Scientist: The target is alpha-ketoglutarate-dependent taurine dioxygenase from Deinococci, possibly one domain of it: MSAPNALFDLAVNRAAGVLRGLRPTDRAAALREWHARTRFARRVPLEAVVACLEGRPEGGEWHWSGGPQGAWLPGRAPFP

The starting nanobody, numbered sequentially like the target, is: EVQLQASGGGLVQAGGSLRLSCAASGSSPRINAMAWYRQSPGKERELVAKSAILGTTIADSVKGRFTISNDAAKNTVDLQMNSLKPEDTAVYYCNAFVSRVSPGSLRLWSVWGQGTQVTVSS

This is the structural model for those sequences.
Amino acid sequence: MSAPNALFDLAVNRAAGVLRGLRPTDRAAALREWHARTRFARRVPLEAVVACLEGRPEGGEWHWSGGPQGAWLPGRAPFP
Amino acid sequence: EVQLQASGGGLVQAGGSLRLSCAASGSSPRINAMAWYRQSPGKERELVAKSAILGTTIADSVKGRFTISNDAAKNTVDLQMNSLKPEDTAVYYCNAFVSRVSPGSLRLWSVWGQGTQVTVSS
Repeated sequence: MSAPNALFDLAVNRAAGVLRGLRPTDRAAALREWHARTRFARRVPLEAVVACLEGRPEGGEWHWSGGPQGAWLPGRAPFP
Repeated sequence: EVQLQASGGGLVQAGGSLRLSCAASGSSPRINAMAWYRQSPGKERELVAKSAILGTTIADSVKGRFTISNDAAKNTVDLQMNSLKPEDTAVYYCNAFVSRVSPGSLRLWSVWGQGTQVTVSS
């Protein structure tokens, strides 16, 4: 499993853990705060995490910026 | 490719019960959520029930009558429909919200199964 893949999975799993036990009305704020304060999680867009957790039908695409210290960025990669 | 196979539809008298089942197969992207939608003639497709990591959503019109359950190990989602009414007549569609992570690319999208007809006679 590549490092970008592992980072994405970690972010989703940790976010799910943060939300466990919270009332639905508290989840959005808790998730935004967690995402903002957690350095590794900011390397994954919050909208991608939310889409996975809620199963939103609109979907989306993101690309890895490159290198072991990169981040997931919105959209398709700029160079095929 | 992910494919969804729905089963369990049919004709039933009002007050009866049916259980729909949906199984995902194929190349195995991650399944983040599974759901049931329905569509009656002349209406837009509507969410009936969804099972996602954050929990379950049930449409108000079927609360107390329908229950969704999933088995992540089998990649299946079932819809138990009790106390059926004629207005529940529709084509029911299974939906999976999936993700694929490949080197340099992450994609999230919906996969839809073929519909299965549920008809509730009065």

Colleague: All structures and binding effects here are predictions from assessing modelled interfaces, not measurements.

Scientist: What happens to binding with Ile53His and Ser110Gly in the nanobody?

Colleague: It likely stays put. His53 in CDR2 still rests against the target's Leu53 and reaches Ala16, but loses the backbone hydrogen bond to Leu53. Gly110 in CDR3 gives up serine's bond to the target's Pro57 backbone. The starting design remains the incumbent.

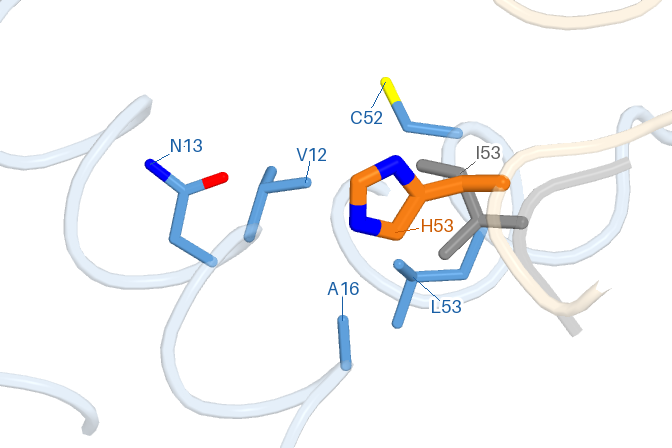
Ile53His, with the old side chain gray, the new one orange, and target residues including Ala16 and Leu53 blue. The close-ups each come from a single predicted structure, whose polar contacts are dashed; the text goes by what most predictions agree on, which may be fewer bonds.

Scientist: How would you characterise Ile53Val?

Colleague: Neutral: predicted binding is unaltered, so isoleucine stays. Valine keeps the hydrophobic contact with the target's Leu53 without the backbone bond, suggesting that bond is dispensable here.

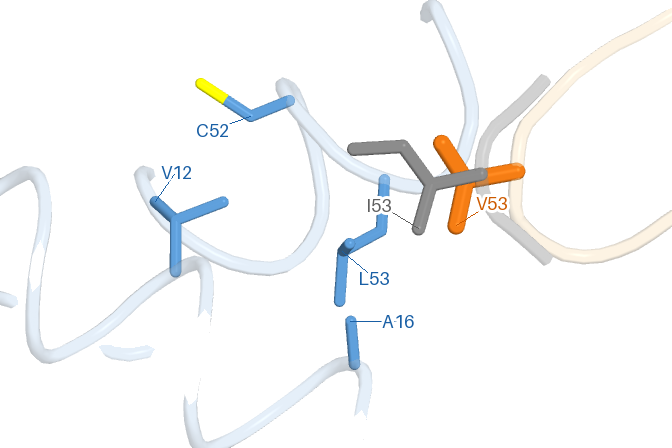
Ile53Val near the target's Ala16 and Leu53.

Scientist: Evaluate Val101Tyr: better binder, worse, or equivalent?

Colleague: A better binder, by prediction, and the new incumbent. In CDR3, valine touches the target's Asn5, Phe8 and Trp72. Tyrosine leaves Trp72 but keeps the others and hydrogen-bonds to the Asp9 backbone. A ring with a polar tip plausibly suits this partly aromatic, partly polar helix.

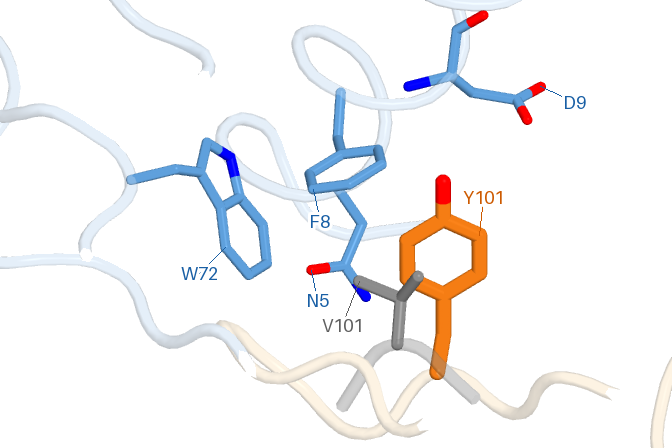
Val101Tyr among the target's Asn5, Phe8, Asp9 and Trp72.

Scientist: What do Gly55Ala and Leu106Val do to binding?

Colleague: It likely goes up, and both are carried forward. Val106 retains leucine's contact with the target's Phe8 and its backbone pairing with Trp62, and recovers a Trp72 contact lost last round. Ala55 in CDR2 only grazes the target's Arg27, while the binder's Tyr101 now bonds to the target's Asp9 side chain. Neither change can take the credit alone.

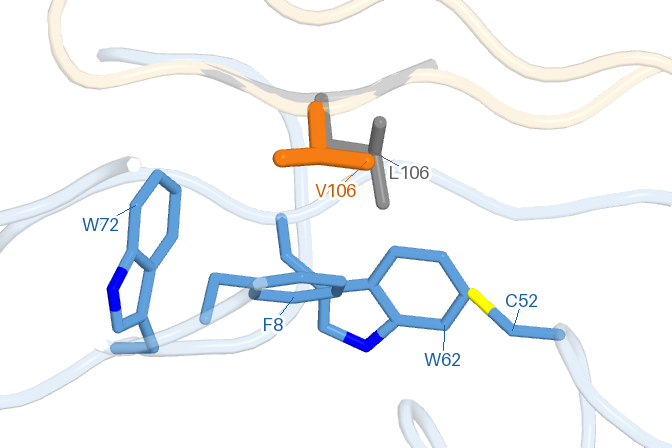
Leu106Val beside the target's Phe8, Trp62 and Trp72.

Scientist: Characterise the effect of Ser105Tyr with Trp109Phe.

Colleague: Favourable: predicted binding improves, making this the incumbent. Ser105 hardly engages the target, whereas tyrosine lies against its Glu61 and Arg76 and hydrogen-bonds to Glu61. The binder's position 109 stays peripheral. The ring covering those long charged side chains may explain the gain, though the changes come together.

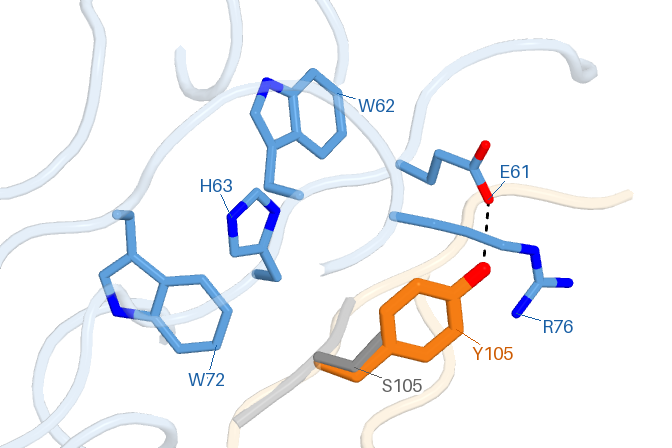
Ser105Tyr beside the target's Glu61 and Arg76.

Scientist: Is Arg30Tyr with Leu108Glu better, worse, or equivalent?

Colleague: A far worse binder, as modelled. Leu108 in CDR3 nestles against the target's Ala51, Gly60 and Trp62. Glutamate hydrogen-bonds to Trp62, but burying a charge there is probably costly. In CDR1, Tyr30 also trades arginine's contacts with the target's Val12 and Asn13 for Met1, so either change may contribute.

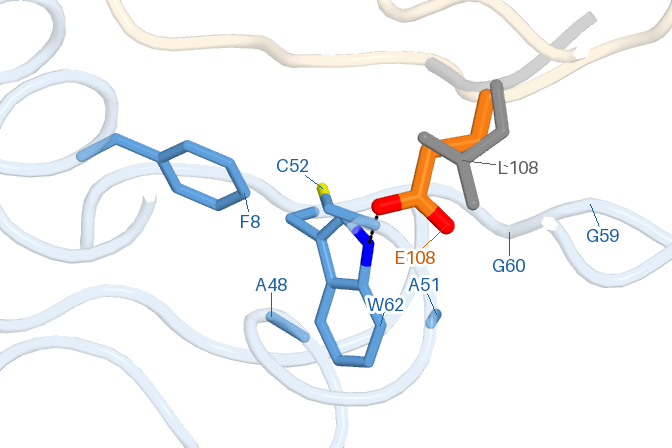
Leu108Glu among the target's Ala51, Gly60 and Trp62.

Scientist: What happens to binding in the Asn32Ser variant?

Colleague: It likely drops sharply. Serine in CDR1 keeps asparagine's contact with the target's Cys52 and even adds a hydrogen bond to its backbone. Elsewhere, the binder's Arg30 leaves the target's Val12, and its Ile53 leaves the target's Leu19 and Arg20. The local contacts don't explain so large a loss.

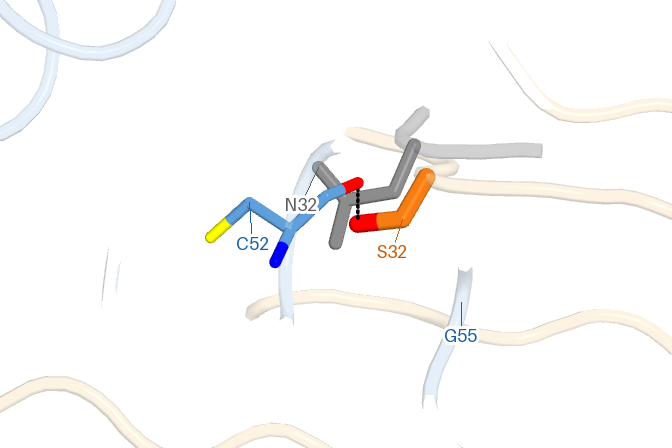
Asn32Ser near the target's Cys52 and Gly55.

Scientist: How would you describe the effect of Tyr101Leu?

Colleague: Unfavourable: predicted binding suffers. Tyrosine lies against the target's Met1, Phe8 and Asp9 and hydrogen-bonds to Asp9, while leucine reaches only Asn5. As with valine earlier, hydrophobicity alone seems insufficient.

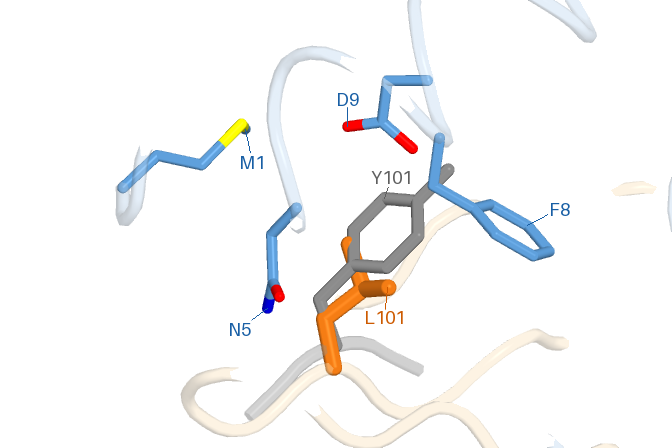
Tyr101Leu among the target's Met1, Asn5, Phe8 and Asp9.

Scientist: Evaluate Tyr101Gly with Gly104Val.

Colleague: A worse binder is expected. Gly101 has no lasting contact to replace tyrosine's. Val104 keeps the backbone pairing with the target's Trp64 and leans on that residue, but loses glycine's bond to Asn5. Given the previous round, the missing tyrosine is a reasonable suspect.

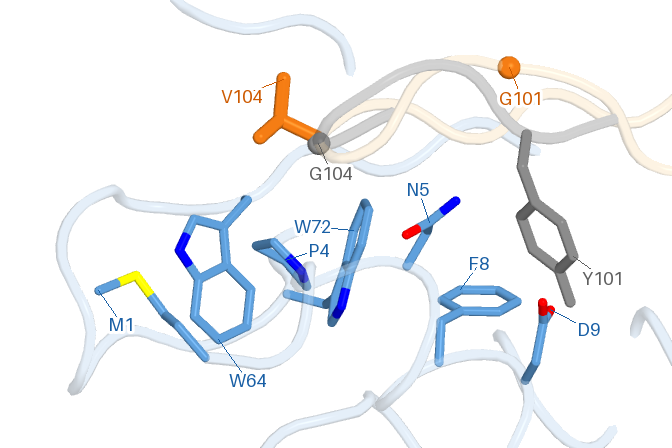
Gly104Val and Tyr101Gly near the target's Asn5, Phe8, Asp9 and Trp64.

Scientist: What happens to binding with Lys50Arg and Leu108Gln?

Colleague: It likely goes down. Lys50 in CDR2 bonds to the target's backbone at Glu54 and Gly55, and arginine holds only Gly55. Gln108 adds hydrogen bonds to the target's Ala48 backbone and Trp62 but leaves Ala51. Those bonds may not repay the cost of stripping water from an amide.

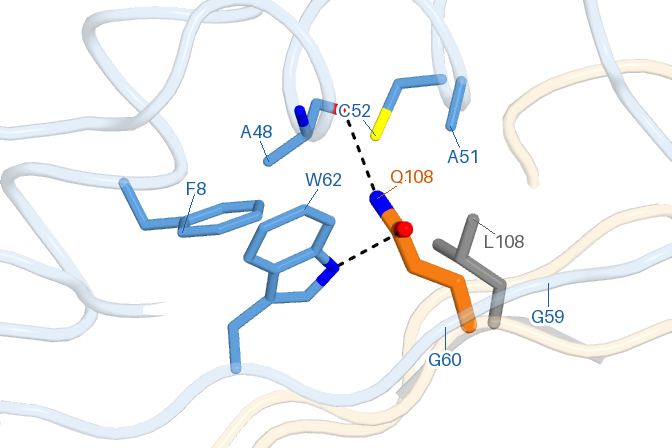
Leu108Gln among the target's Ala48, Ala51 and Trp62.

Scientist: Characterise Ile53Val on the present incumbent.

Colleague: Neutral: modelled binding is about the same, and isoleucine stays. Valine preserves the bonds from its backbone to the target's Arg27 and Leu53, still touches Leu19, and exchanges Arg20 for Ala16. Either branched hydrophobic side chain appears to fit.

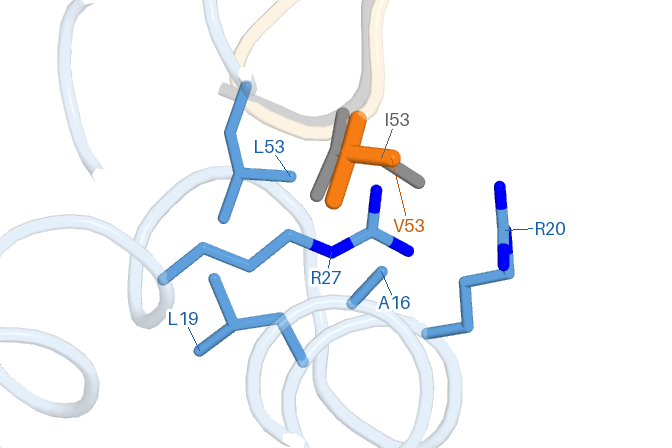
Ile53Val among the target's Ala16, Leu19, Arg20, Arg27 and Leu53.

Scientist: Tyr101Leu with Val106Ile: better, worse, or equivalent?

Colleague: Worse, by prediction. Ile106 reproduces valine's contacts with the target's Phe8, Trp62 and Trp72, while Leu101 again meets only Asn5. Tyr101Leu is unfavourable alone, so it probably accounts for this loss.

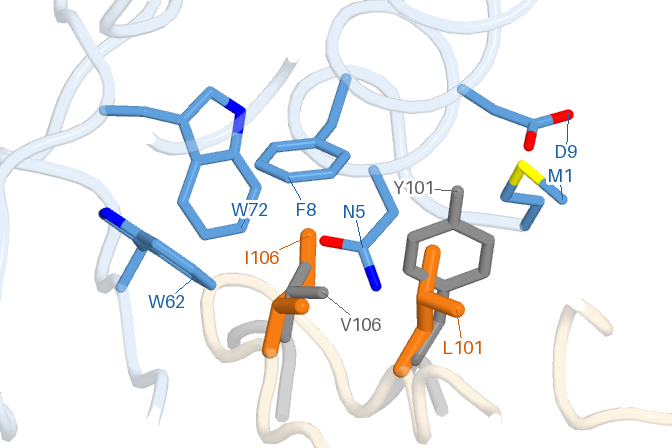
Val106Ile and Tyr101Leu near the target's Asn5, Phe8, Trp62 and Trp72.

Scientist: What do Gly104Ser and Leu108Tyr do to binding?

Colleague: It likely falls steeply. Tyr108 touches more of the target, including Phe8 and Pro57, but loses leucine's backbone pairing with Gly60. Ser104 drops the bond to the target's Asn5. The bulky ring may push CDR3 out of alignment with the target's strand, though its effect isn't isolated.

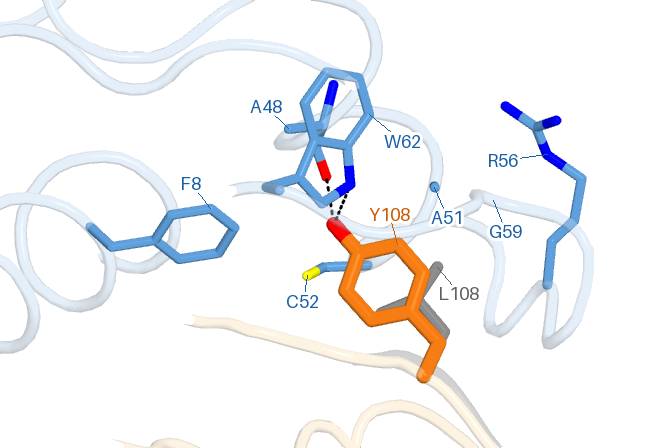
Leu108Tyr among the target's Phe8, Ala48, Ala51 and Trp62.

Scientist: What is the effect of Arg107Pro?

Colleague: Unfavourable: binding is expected to suffer. Both residues merely brush the target's Gly60 and Glu61, so direct contacts explain little. The binder's flanking residues, 106 and 108, pair with the target's backbone, and proline's rigid ring may strain that stretch.

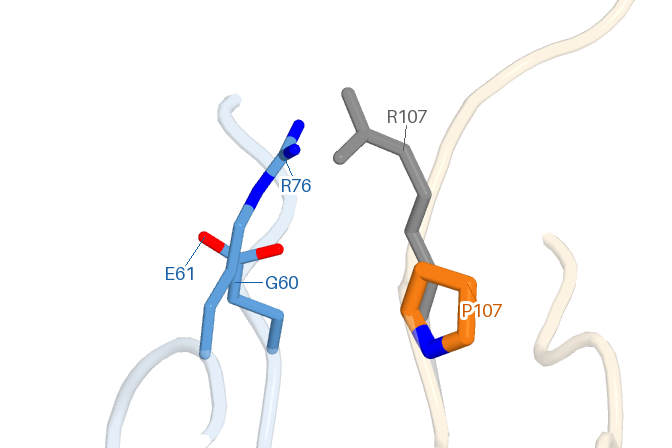
Arg107Pro near the target's Gly60, Glu61 and Arg76.

Scientist: Evaluate Val106Ala with Phe109Asp.

Colleague: Equivalent, as computed, so the incumbent stands. Ala106 still meets the target's Phe8 and Trp72 and pairs with the Trp62 backbone, suggesting a small side chain suffices. Asp109, like phenylalanine, only skims the target's Pro57, which may be why a charge is tolerated.

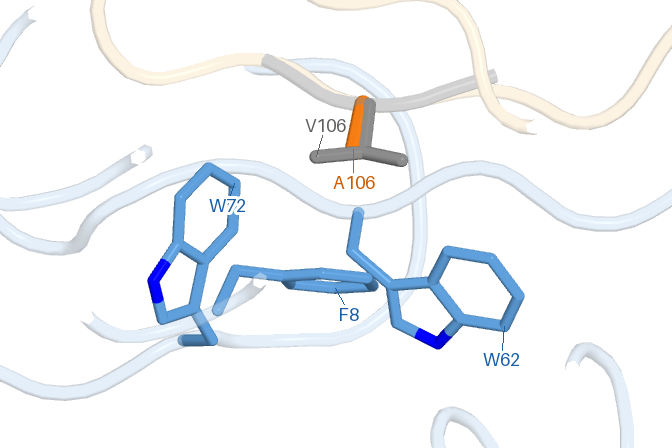
Val106Ala beside the target's Phe8, Trp62 and Trp72.

Scientist: What happens to binding with Gly104Trp and Leu108Trp?

Colleague: It likely goes down a long way. Trp104 rests on the target's Pro4 and Trp64 but loses the Asn5 bond. Trp108 keeps leucine's contacts and adds the target's Cys52. Meanwhile CDR2 loses contact with the target's Leu19, Arg20 and Val50, so the added bulk may shift how the nanobody sits.

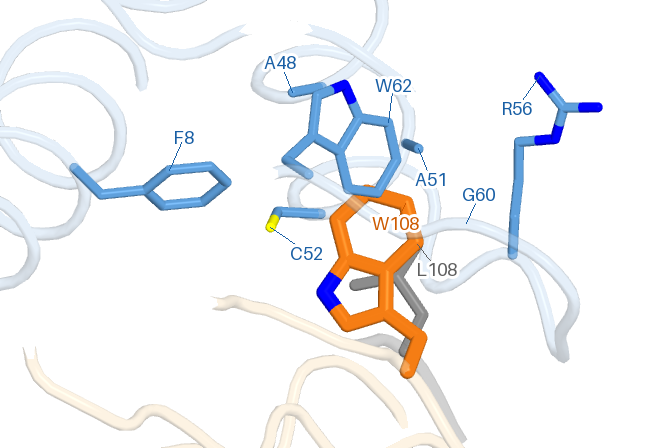
Leu108Trp among the target's Ala51, Cys52, Gly60 and Trp62.

Scientist: Characterise Ala52Val with Leu108Gln.

Colleague: Strongly unfavourable: predicted binding suffers badly. Gln108 again exchanges contact with the target's Ala51 for hydrogen bonds. Val52 touches the target's Glu54 as alanine does, but neighbouring Ile53 loses its hold on the target's Leu19, Arg20 and Arg27. Crowding in CDR2 may compound a polar mismatch at 108.

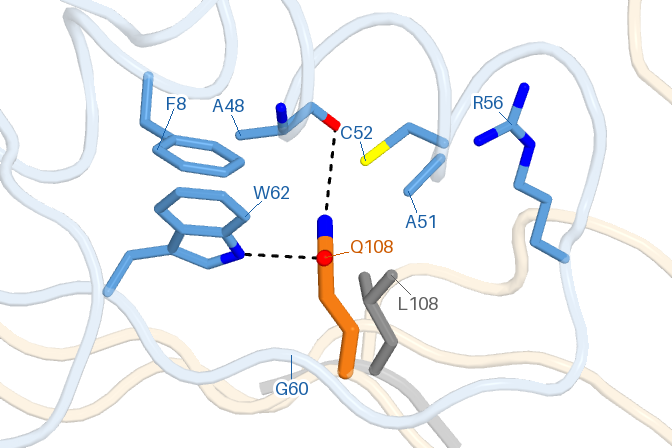
Leu108Gln near the target's Ala48, Ala51, Gly60 and Trp62.

Scientist: Is Asn32Leu with Pro103His better, worse, or equivalent?

Colleague: A worse binder, in the prediction. Leu32 keeps asparagine's contact with the target's Cys52, and His103, like proline, scarcely reaches Asn5. These contacts offer no clear explanation.

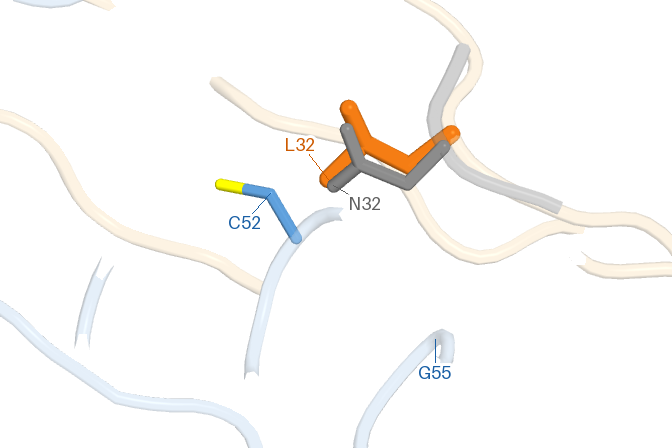
Asn32Leu near the target's Cys52 and Gly55.

Scientist: What happens to binding with Asn32Gly and Ser102Phe?

Colleague: It likely goes down. Gly32 largely lets go of the target's Cys52, while Phe102 keeps serine's backbone bond to the target's Asn5. The binder's Ile53 and Leu54 both lose backbone pairing with the target's Leu53. Every variant replacing Asn32 loses some CDR2 contact, so asparagine may help position that loop.

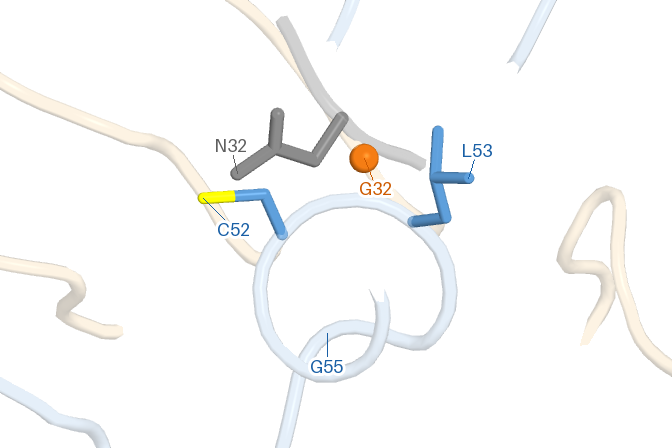
Asn32Gly near the target's Cys52, Leu53 and Gly55.

Scientist: Which design is best overall?

Colleague: The one carrying Gly55Ala, Val101Tyr, Ser105Tyr, Leu106Val and Trp109Phe. It is predicted to bind far better than the start, and its interface is modelled with confidence. Its sequence is: EVQLQASGGGLVQAGGSLRLSCAASGSSPRINAMAWYRQSPGKERELVAKSAILATTIADSVKGRFTISNDAAKNTVDLQMNSLKPEDTAVYYCNAFVSRYSPGYVRLFSVWGQGTQVTVSS

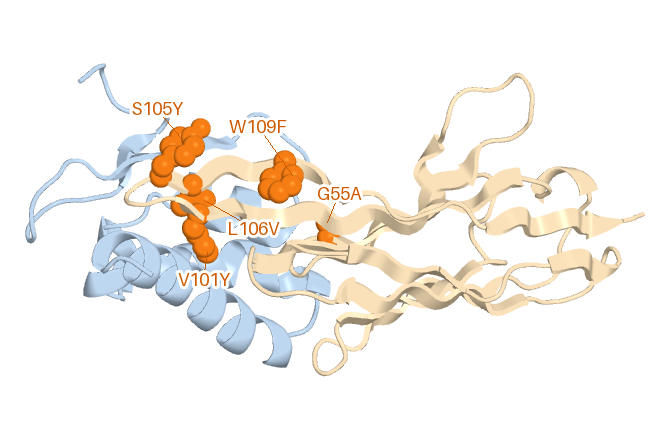
The whole final complex, with the target pale blue, the binder pale orange, and side chains that differ from the start as orange spheres.

Scientist: So what does this target want from a binder?

Colleague: The predictions favour a CDR3 whose backbone at 104, 106 and 108 pairs with the target's Trp64, Trp62 and Gly60. The clearest side-chain preference is tyrosine at 101, against the target's Phe8 and Asp9. Paired changes also support glycine at 104, tyrosine at 105 beside the target's Glu61 and Arg76, a compact hydrophobic residue at 106, and leucine at 108 against the target's Ala51 and Trp62.

Outside CDR3, they favour the binder's Asn32 against the target's Cys52. In CDR2, the best design has Lys50 bonding to the target's backbone, a small Ala52, and hydrophobic residues at 53 and 54 around the target's Leu53. Valine serves as well as isoleucine at the binder's 53, and its position 109 looks permissive.

They argue against replacing the binder's Asn32 or Tyr101 and against proline at 107. Charged, polar or aromatic residues at 108 and larger ones at 104 also fare poorly, although always alongside another change. Extra contacts or hydrogen bonds do not by themselves mean better predicted binding.